# A minibinder on the helical face of a LuxR-type protein

The surface covered by this binder was a largely helical patch of nonpolar side chains, bordered by charged and polar ones. It belonged to an HTH LuxR-type domain-containing protein from Eubacteriales, and its partner was a minibinder of 77 residues. However plausible, the structures and binding effects described here were computed, not measured.

Target sequence: MSQITFEENYRQVYRDLYRFALYTLGNPQDAEDVVSDAVVDAYQSYGKLRNQEAFRAWIFKILTAKCKRKLKEYVNKTVELEESGLAQEDREWTVEESQDVRDAFFTLSEEERLIISMSVFGGYNSKEIGKSLLIRDTTVRSKLSRAFDKMQKVLEGQKGGAYEAG

Starting binder: MFSNMSLEDRIFYLMILIRALKEMDIDDEGKELLEKSEKFLEFVEENEDEVDEEELEEVLEYLEELIKEIKKAKANQ

The two are predicted to dock like this:
Amino acid sequence: MSQITFEENYRQVYRDLYRFALYTLGNPQDAEDVVSDAVVDAYQSYGKLRNQEAFRAWIFKILTAKCKRKLKEYVNKTVELEESGLAQEDREWTVEESQDVRDAFFTLSEEERLIISMSVFGGYNSKEIGKSLLIRDTTVRSKLSRAFDKMQKVLEGQKGGAYEAG
Amino acid sequence: MFSNMSLEDRIFYLMILIRALKEMDIDDEGKELLEKSEKFLEFVEENEDEVDEEELEEVLEYLEELIKEIKKAKANQ
Repeated sequence: MSQITFEENYRQVYRDLYRFALYTLGNPQDAEDVVSDAVVDAYQSYGKLRNQEAFRAWIFKILTAKCKRKLKEYVNKTVELEESGLAQEDREWTVEESQDVRDAFFTLSEEERLIISMSVFGGYNSKEIGKSLLIRDTTVRSKLSRAFDKMQKVLEGQKGGAYEAG
Repeated sequence: MFSNMSLEDRIFYLMILIRALKEMDIDDEGKELLEKSEKFLEFVEENEDEVDEEELEEVLEYLEELIKEIKKAKANQ
């Protein structure tokens, strides 16, 4: 039973949907495309949503699946492009125009980025993330902790060239 | 300073630091800071054009240092 229009629900989450896709994928155009695809799917299925309180989790589940598929495309493209070791064709947004935080975030694995994005943009707790990714909530918490530590080390290295006063 | 980062990336980092603190054993002082930081984040997200960037950078530095001190104290046990 829908007492709120799709458009009203979407307006309350669209920034977080876009941020989720943008930080997970590292490419603004791909993020727009993936969000648009997820919104179309969600709109077409909106009549099946029984509980309005579930809208956020529901649409993020659709978006998560779309992002996972897009990330797999990046892996396939990277394998195709370079054999000299390190991939050079990272997302334009992440590599050449990136800030310290973006650099640190994109050193993380696909799964680590997805878990963080689900937590900070999707509003998922560790149990919900674990259910979505078929891992235990304690594993989610451990992966979050490790991912954060990795980011801090990268940020420390960038700042720690000459100046680590403090 | 985080001044060489875009505003959006600094807000993202704020979200990450707050989330990291939620996973840690923090005392009452840390809990108060976490609550204030969550309210600050709420304000920043609703009022991006009016964000005091100096205050944002100070919050980021303080949270980052608090997390480091908690981890350092835990490692020394």

At the outset, binder helix 1 laid F12, Y13, M15, I16 and A20 across the target's Y23, V101, F105, V120, F121, F148, M151 and L155. Charged residues of helices 1 and 3, and others in and just after helix 2, formed salt bridges around them. Each design was made from, and compared with, the best one so far, called the template.

## 1. E65→D

The substitution E65→D was expected to leave affinity about unchanged and was not kept. Neither acid made a lasting contact with the target from this position in helix 3, which probably explains why side-chain length mattered little.

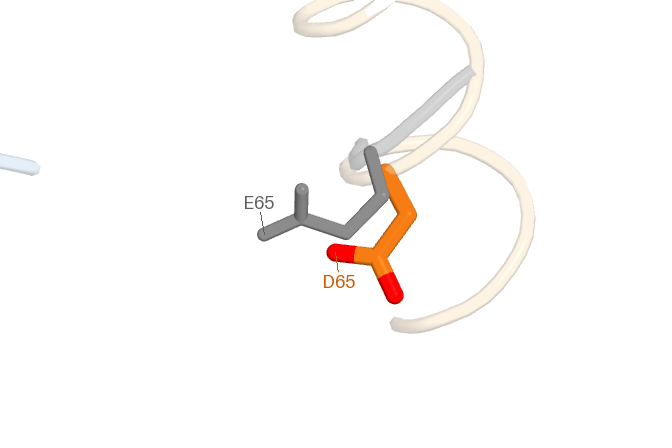
E65→D, with the old side chain in gray and the new in orange; target residues, blue in the close-ups, are too distant to appear here. Throughout, dashed lines are the polar contacts of just the one model drawn; the text follows the consensus of the predictions, so the two can differ.

## 2. I67→L

With I67→L, the design was expected to be a weaker binder, and the template stood. Both isomers only grazed target Q152 from helix 3. Elsewhere, binder E23 lost its salt bridge to target R141, but the local contacts offered no explanation.

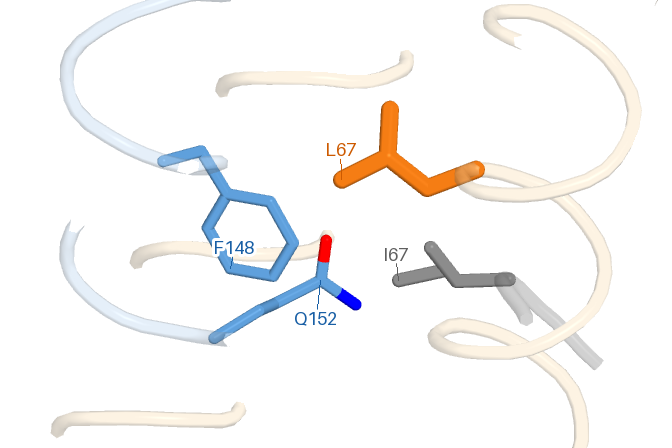
I67→L beside target F148 and Q152.

## 3. E8→D

The calculation was indifferent to E8→D, which was set aside. In helix 1, the glutamate had merely brushed target R19, L22 and Y23. Aspartate formed a salt bridge with that arginine, and binder F12 gained contact with target V120. An ion pair at the rim may have done little more than repay the cost of displacing water.

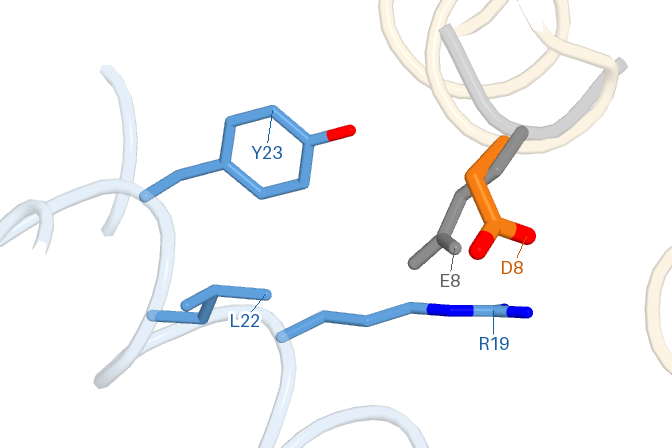
E8→D with target R19, L22 and Y23.

## 4. Y13→L

Y13→L was expected to reduce affinity, so tyrosine stayed. Its ring had rested against target V101 and L155, whereas the leucine design could not be placed reliably on the target. Leucine is also hydrophobic, but it may have lacked the reach and flat face needed to span those side chains from helix 1.

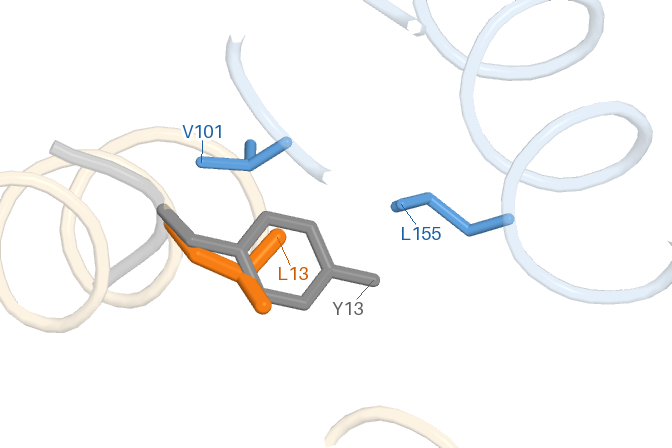
Y13→L with target V101 and L155.

## 5. S6→N and F12→W

Together, S6→N and F12→W were strongly disfavored by the calculation and were discarded. Binder S6, in a loop, had scarcely reached target Q99 and R102, while F12 had nestled among target Y23, V101, F105 and F121. No dependable binding geometry emerged for the new design. An indole too bulky for that pocket is a reasonable guess, although neither substitution was examined alone.

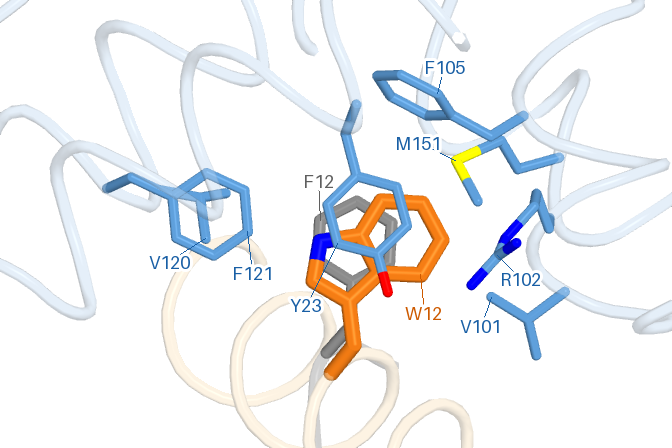
F12→W among target residues including Y23, V101, F105 and F121.

## 6. L17→M

A weaker binder was expected from L17→M, and the template was retained. Leucine had made no persistent target contact from helix 1, while methionine reached target F148. Binder F12 and I16 gained contact with target V120 and I116, respectively, and binder R19 lost its packing against target V120. The contacts did not readily explain the result, since added packing would ordinarily help.

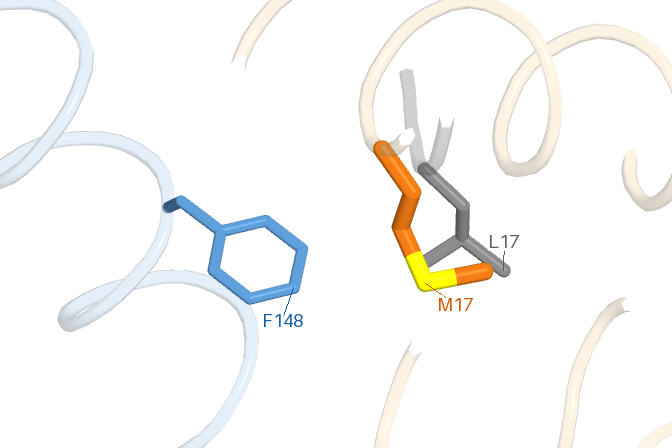
L17→M next to target F148.

## 7. D9→S

D9→S made little difference to predicted affinity and was not adopted. The aspartate, early in helix 1, had hydrogen-bonded to target Y23, leaned on target Q99 and R102, and paired with the charge of R102. Serine made only a hydrogen bond to that arginine. A new salt bridge between binder E8 and target R19 may have helped to compensate.

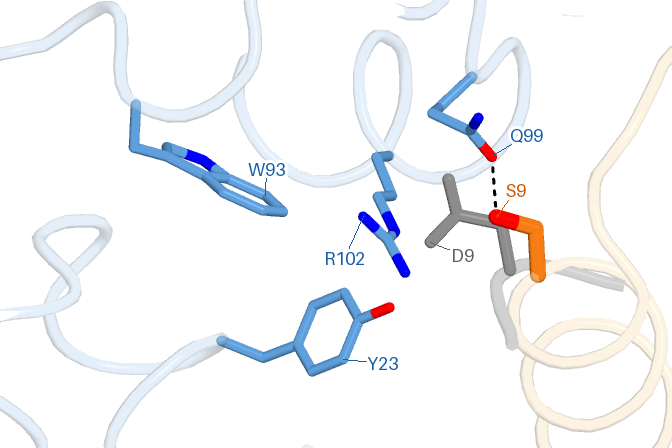
D9→S with target Y23, W93, Q99 and R102.

## 8. D9→F

The design carrying D9→F was expected to be a much weaker binder and was dropped. Its position on the target was uncertain, so no new contacts could be assigned. A phenyl ring cannot reproduce the aspartate's polar bonds to target Y23 and R102. Since serine had been tolerated, added bulk or lost hydrogen bonding was a likelier cause than lost charge.

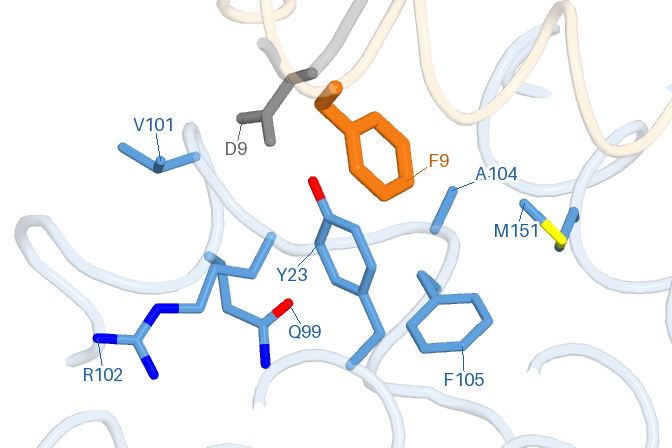
D9→F amid target residues including Y23, Q99, V101 and R102.

## 9. Y13→W and I16→A

Combining Y13→W with I16→A was expected to reduce affinity sharply, and neither was kept. In the template, binder Y13 covered target V101 and L155, and binder I16 covered target F148 and M151. The altered helix yielded no trustworthy model of the complex. Tryptophan may have crowded its site, or alanine may have left a cavity, but the effects could not be separated.

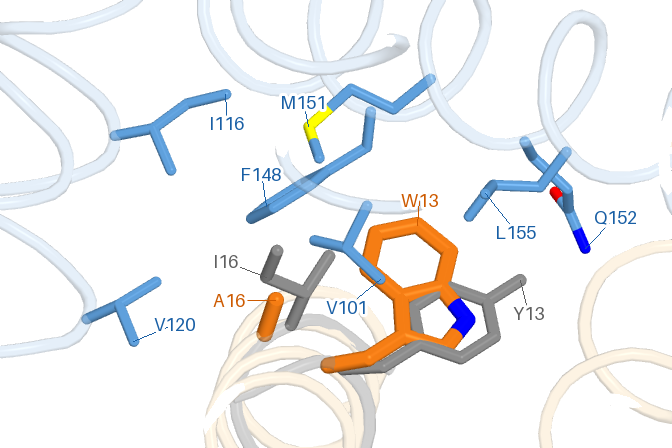
Y13→W and I16→A with target residues including V101, F148, M151 and L155.

## 10. A20→V

A20→V was expected to enhance affinity, and this design became the template. Alanine had touched only target F148, whereas valine also reached L144, probably filling spare nonpolar space beside helix 1. Binder I16 gained packing against target I116, and binder D9 bonded to the backbone of target V101.

Target Q152 exchanged its hydrogen bond with binder K71 for one with binder Y13. Binder R19 lost its hydrogen bond to target S119, and binder E23 its salt bridge to target R141. The fuller hydrophobic fit apparently outweighed these polar losses.

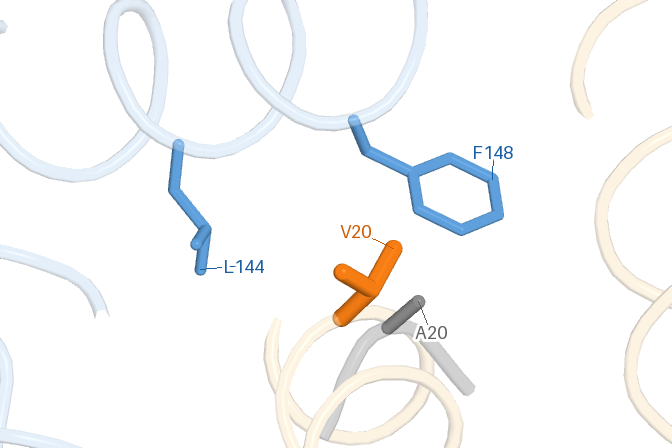
A20→V with target L144 and F148.

## 11. I67→V

Neither a gain nor a loss of affinity was expected from I67→V, so isoleucine remained. In the new template, this helix 3 residue lay against target F148. Valine preserved that contact, and binder E8 gained a hydrogen bond to target Y23. Valine shares the β-branching that leucine lacks, which may explain its tolerance, though leucine had been tried on a different template.

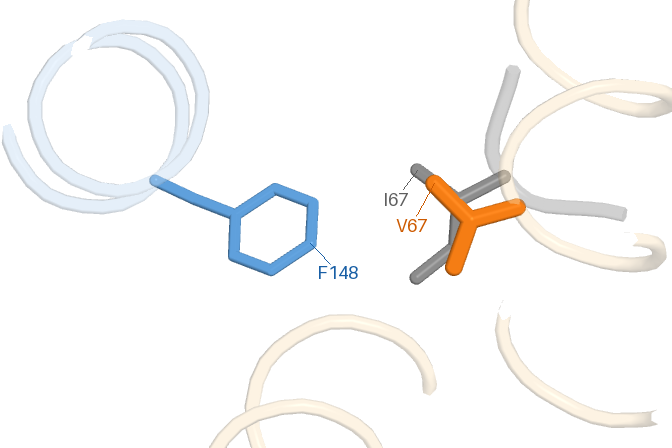
I67→V beside target F148.

## 12. D9→H

The calculation rated D9→H about level with the template, which was retained. Aspartate had contacted target Q99 and V101 and bonded to the backbone of D100, V101 and R102. Histidine instead hydrogen-bonded to target D100 and lay against D100 and R102. Binder R19 and E23 recovered their polar links to target S119 and R141, while binder F12 lost contact with target V101. Like serine and unlike phenylalanine, histidine could form hydrogen bonds, which seemed to be what this site required.

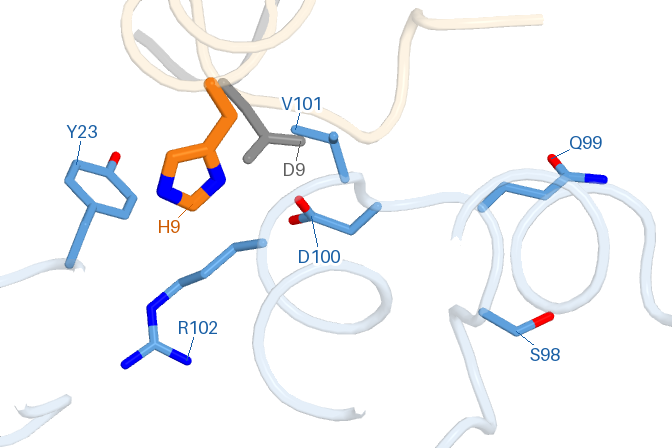
D9→H with target Y23 and the stretch from S98 to R102.

## 13. K68→N

With K68→N, the design was expected to be a stronger binder, and it replaced the template. The lysine in helix 3 had formed a salt bridge with target E156, while asparagine hydrogen-bonded to target Q152, which lost its bond to binder Y13. Binder E8 gained a hydrogen bond to target Y23, binder D9 settled against target R102, and binder E45 paired with target R19. A short amide may have been less costly to immobilize than a flexible lysine, although the distant adjustments could also have contributed.

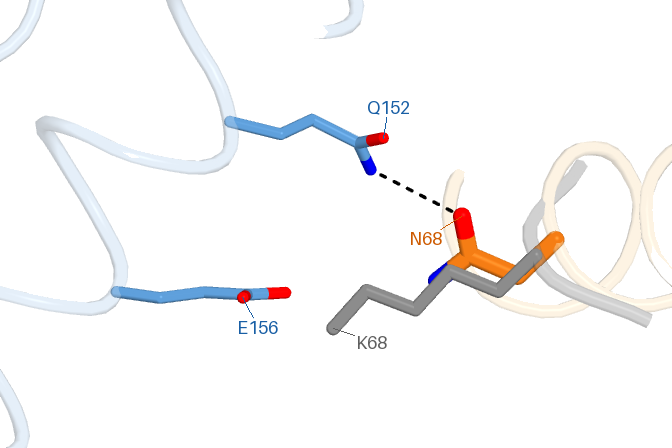
K68→N with target Q152 and E156.

## 14. M5→Q

M5→Q left the expected affinity much as it was and was not carried forward. From the loop before helix 1, both side chains lay against target D100 and V101. Glutamine added a hydrogen bond to the backbone of V101, but binder D9 lost its own bond there. Binder F12 also lost contact with that valine, and binder E8 its bond to target Y23, so gains and losses may have canceled.

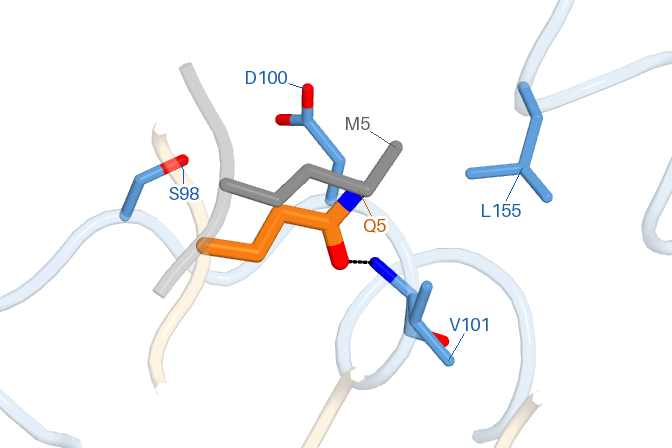
M5→Q with target S98, D100, V101 and L155.

## 15. L17→M and K74→E

The pair L17→M and K74→E was favored by the calculation, and both entered the template. Binder L17 by now touched target F148, as did its replacement, while position 74 in helix 3 made no stable target contact with either charge. Binder M5 gained contact with target L155, and binder E23 met target S126 and bonded to its backbone. Hydrogen bonds from binder E8 to target Y23 and from binder K71 to target Q152 disappeared.

L17→M alone had been disfavored in design 6. The intervening substitutions may have changed its surroundings, or the charge reversal may have acted indirectly, so neither member of the pair could be credited individually.

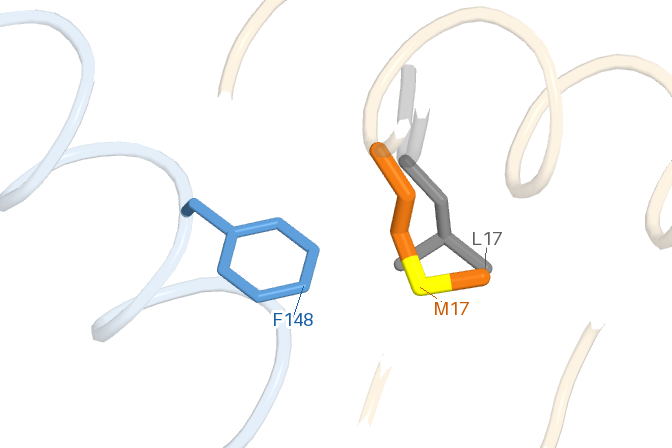
L17→M beside target F148.

## 16. E8→K

No appreciable change in affinity was expected from E8→K, and glutamate stayed. It had rested against target R102 in a salt bridge, whereas lysine put a positive charge near the same arginine. The contacts alone would have suggested a penalty. As with aspartate at this position, water at the rim may have muted the effect of charge.

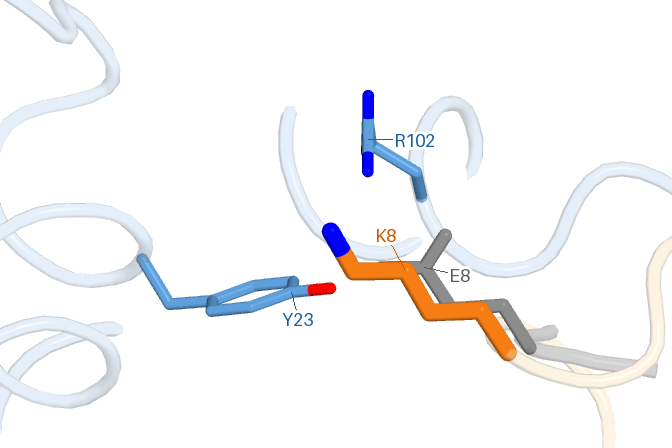
E8→K with target Y23 and R102.

## 17. E23→T

E23→T was neither favored nor disfavored by the calculation and was not taken up. The glutamate in helix 1 had hydrogen-bonded to the side chain and backbone of target S126 and lain against S126 and R141. Threonine kept only the contact with R141, while binder E8 regained its bond to target Y23. The bonds to target S126 therefore seemed dispensable.

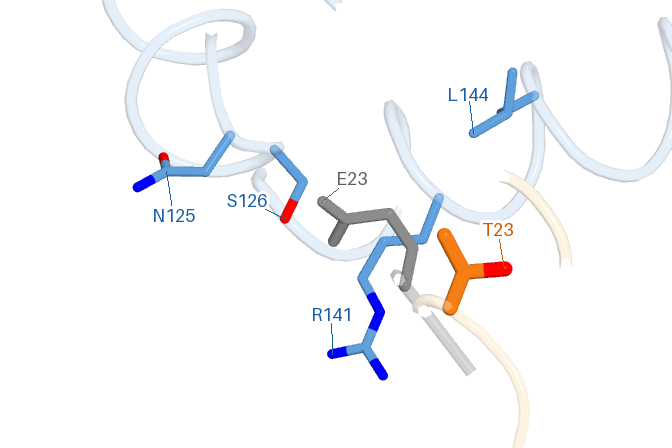
E23→T with target N125, S126, R141 and L144.

## The final design and the target's preferences

Design 15 was the best overall, carrying L17→M, A20→V, K68→N and K74→E. It was expected to be a much stronger binder than the starting design, and its interface was modelled with confidence.

Final binder: MFSNMSLEDRIFYLMIMIRVLKEMDIDDEGKELLEKSEKFLEFVEENEDEVDEEELEEVLEYLEELINEIKKAEANQ

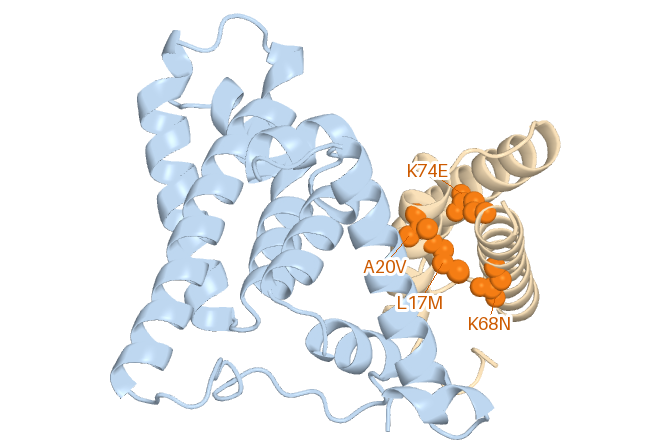
The final complex, with the target in pale blue, the binder in pale orange and the side chains that differ from the start as orange spheres.

The predictions favored a closely fitted nonpolar face on helix 1. Binder F12 sat among target Y23, V101, F105 and F121, and binder Y13 spanned target V101, F148 and L155. Binder I16 met target I116, F148 and M151, while binder M15 and R19 covered target V120. At binder position 20, valine was preferred to alanine against target L144 and F148. Binder M17 and I67 completed the cluster around target F148, with a β-branched residue apparently suiting position 67 and methionine at 17 favored only alongside other substitutions.

At the border, the calculation favored a side chain capable of hydrogen bonding at binder position 9, and asparagine over lysine at position 68, facing target Q152. Binder positions 5, 8, 23 and 65 tolerated the replacements tried, and an added salt bridge was no guarantee of higher predicted affinity. The predictions argued against phenylalanine at position 9, leucine at 13 or 67, and the paired substitutions that put tryptophan at 12 or 13. They pointed to conserving the aromatic core of the interface, filling the space beside it modestly and keeping its rim polar.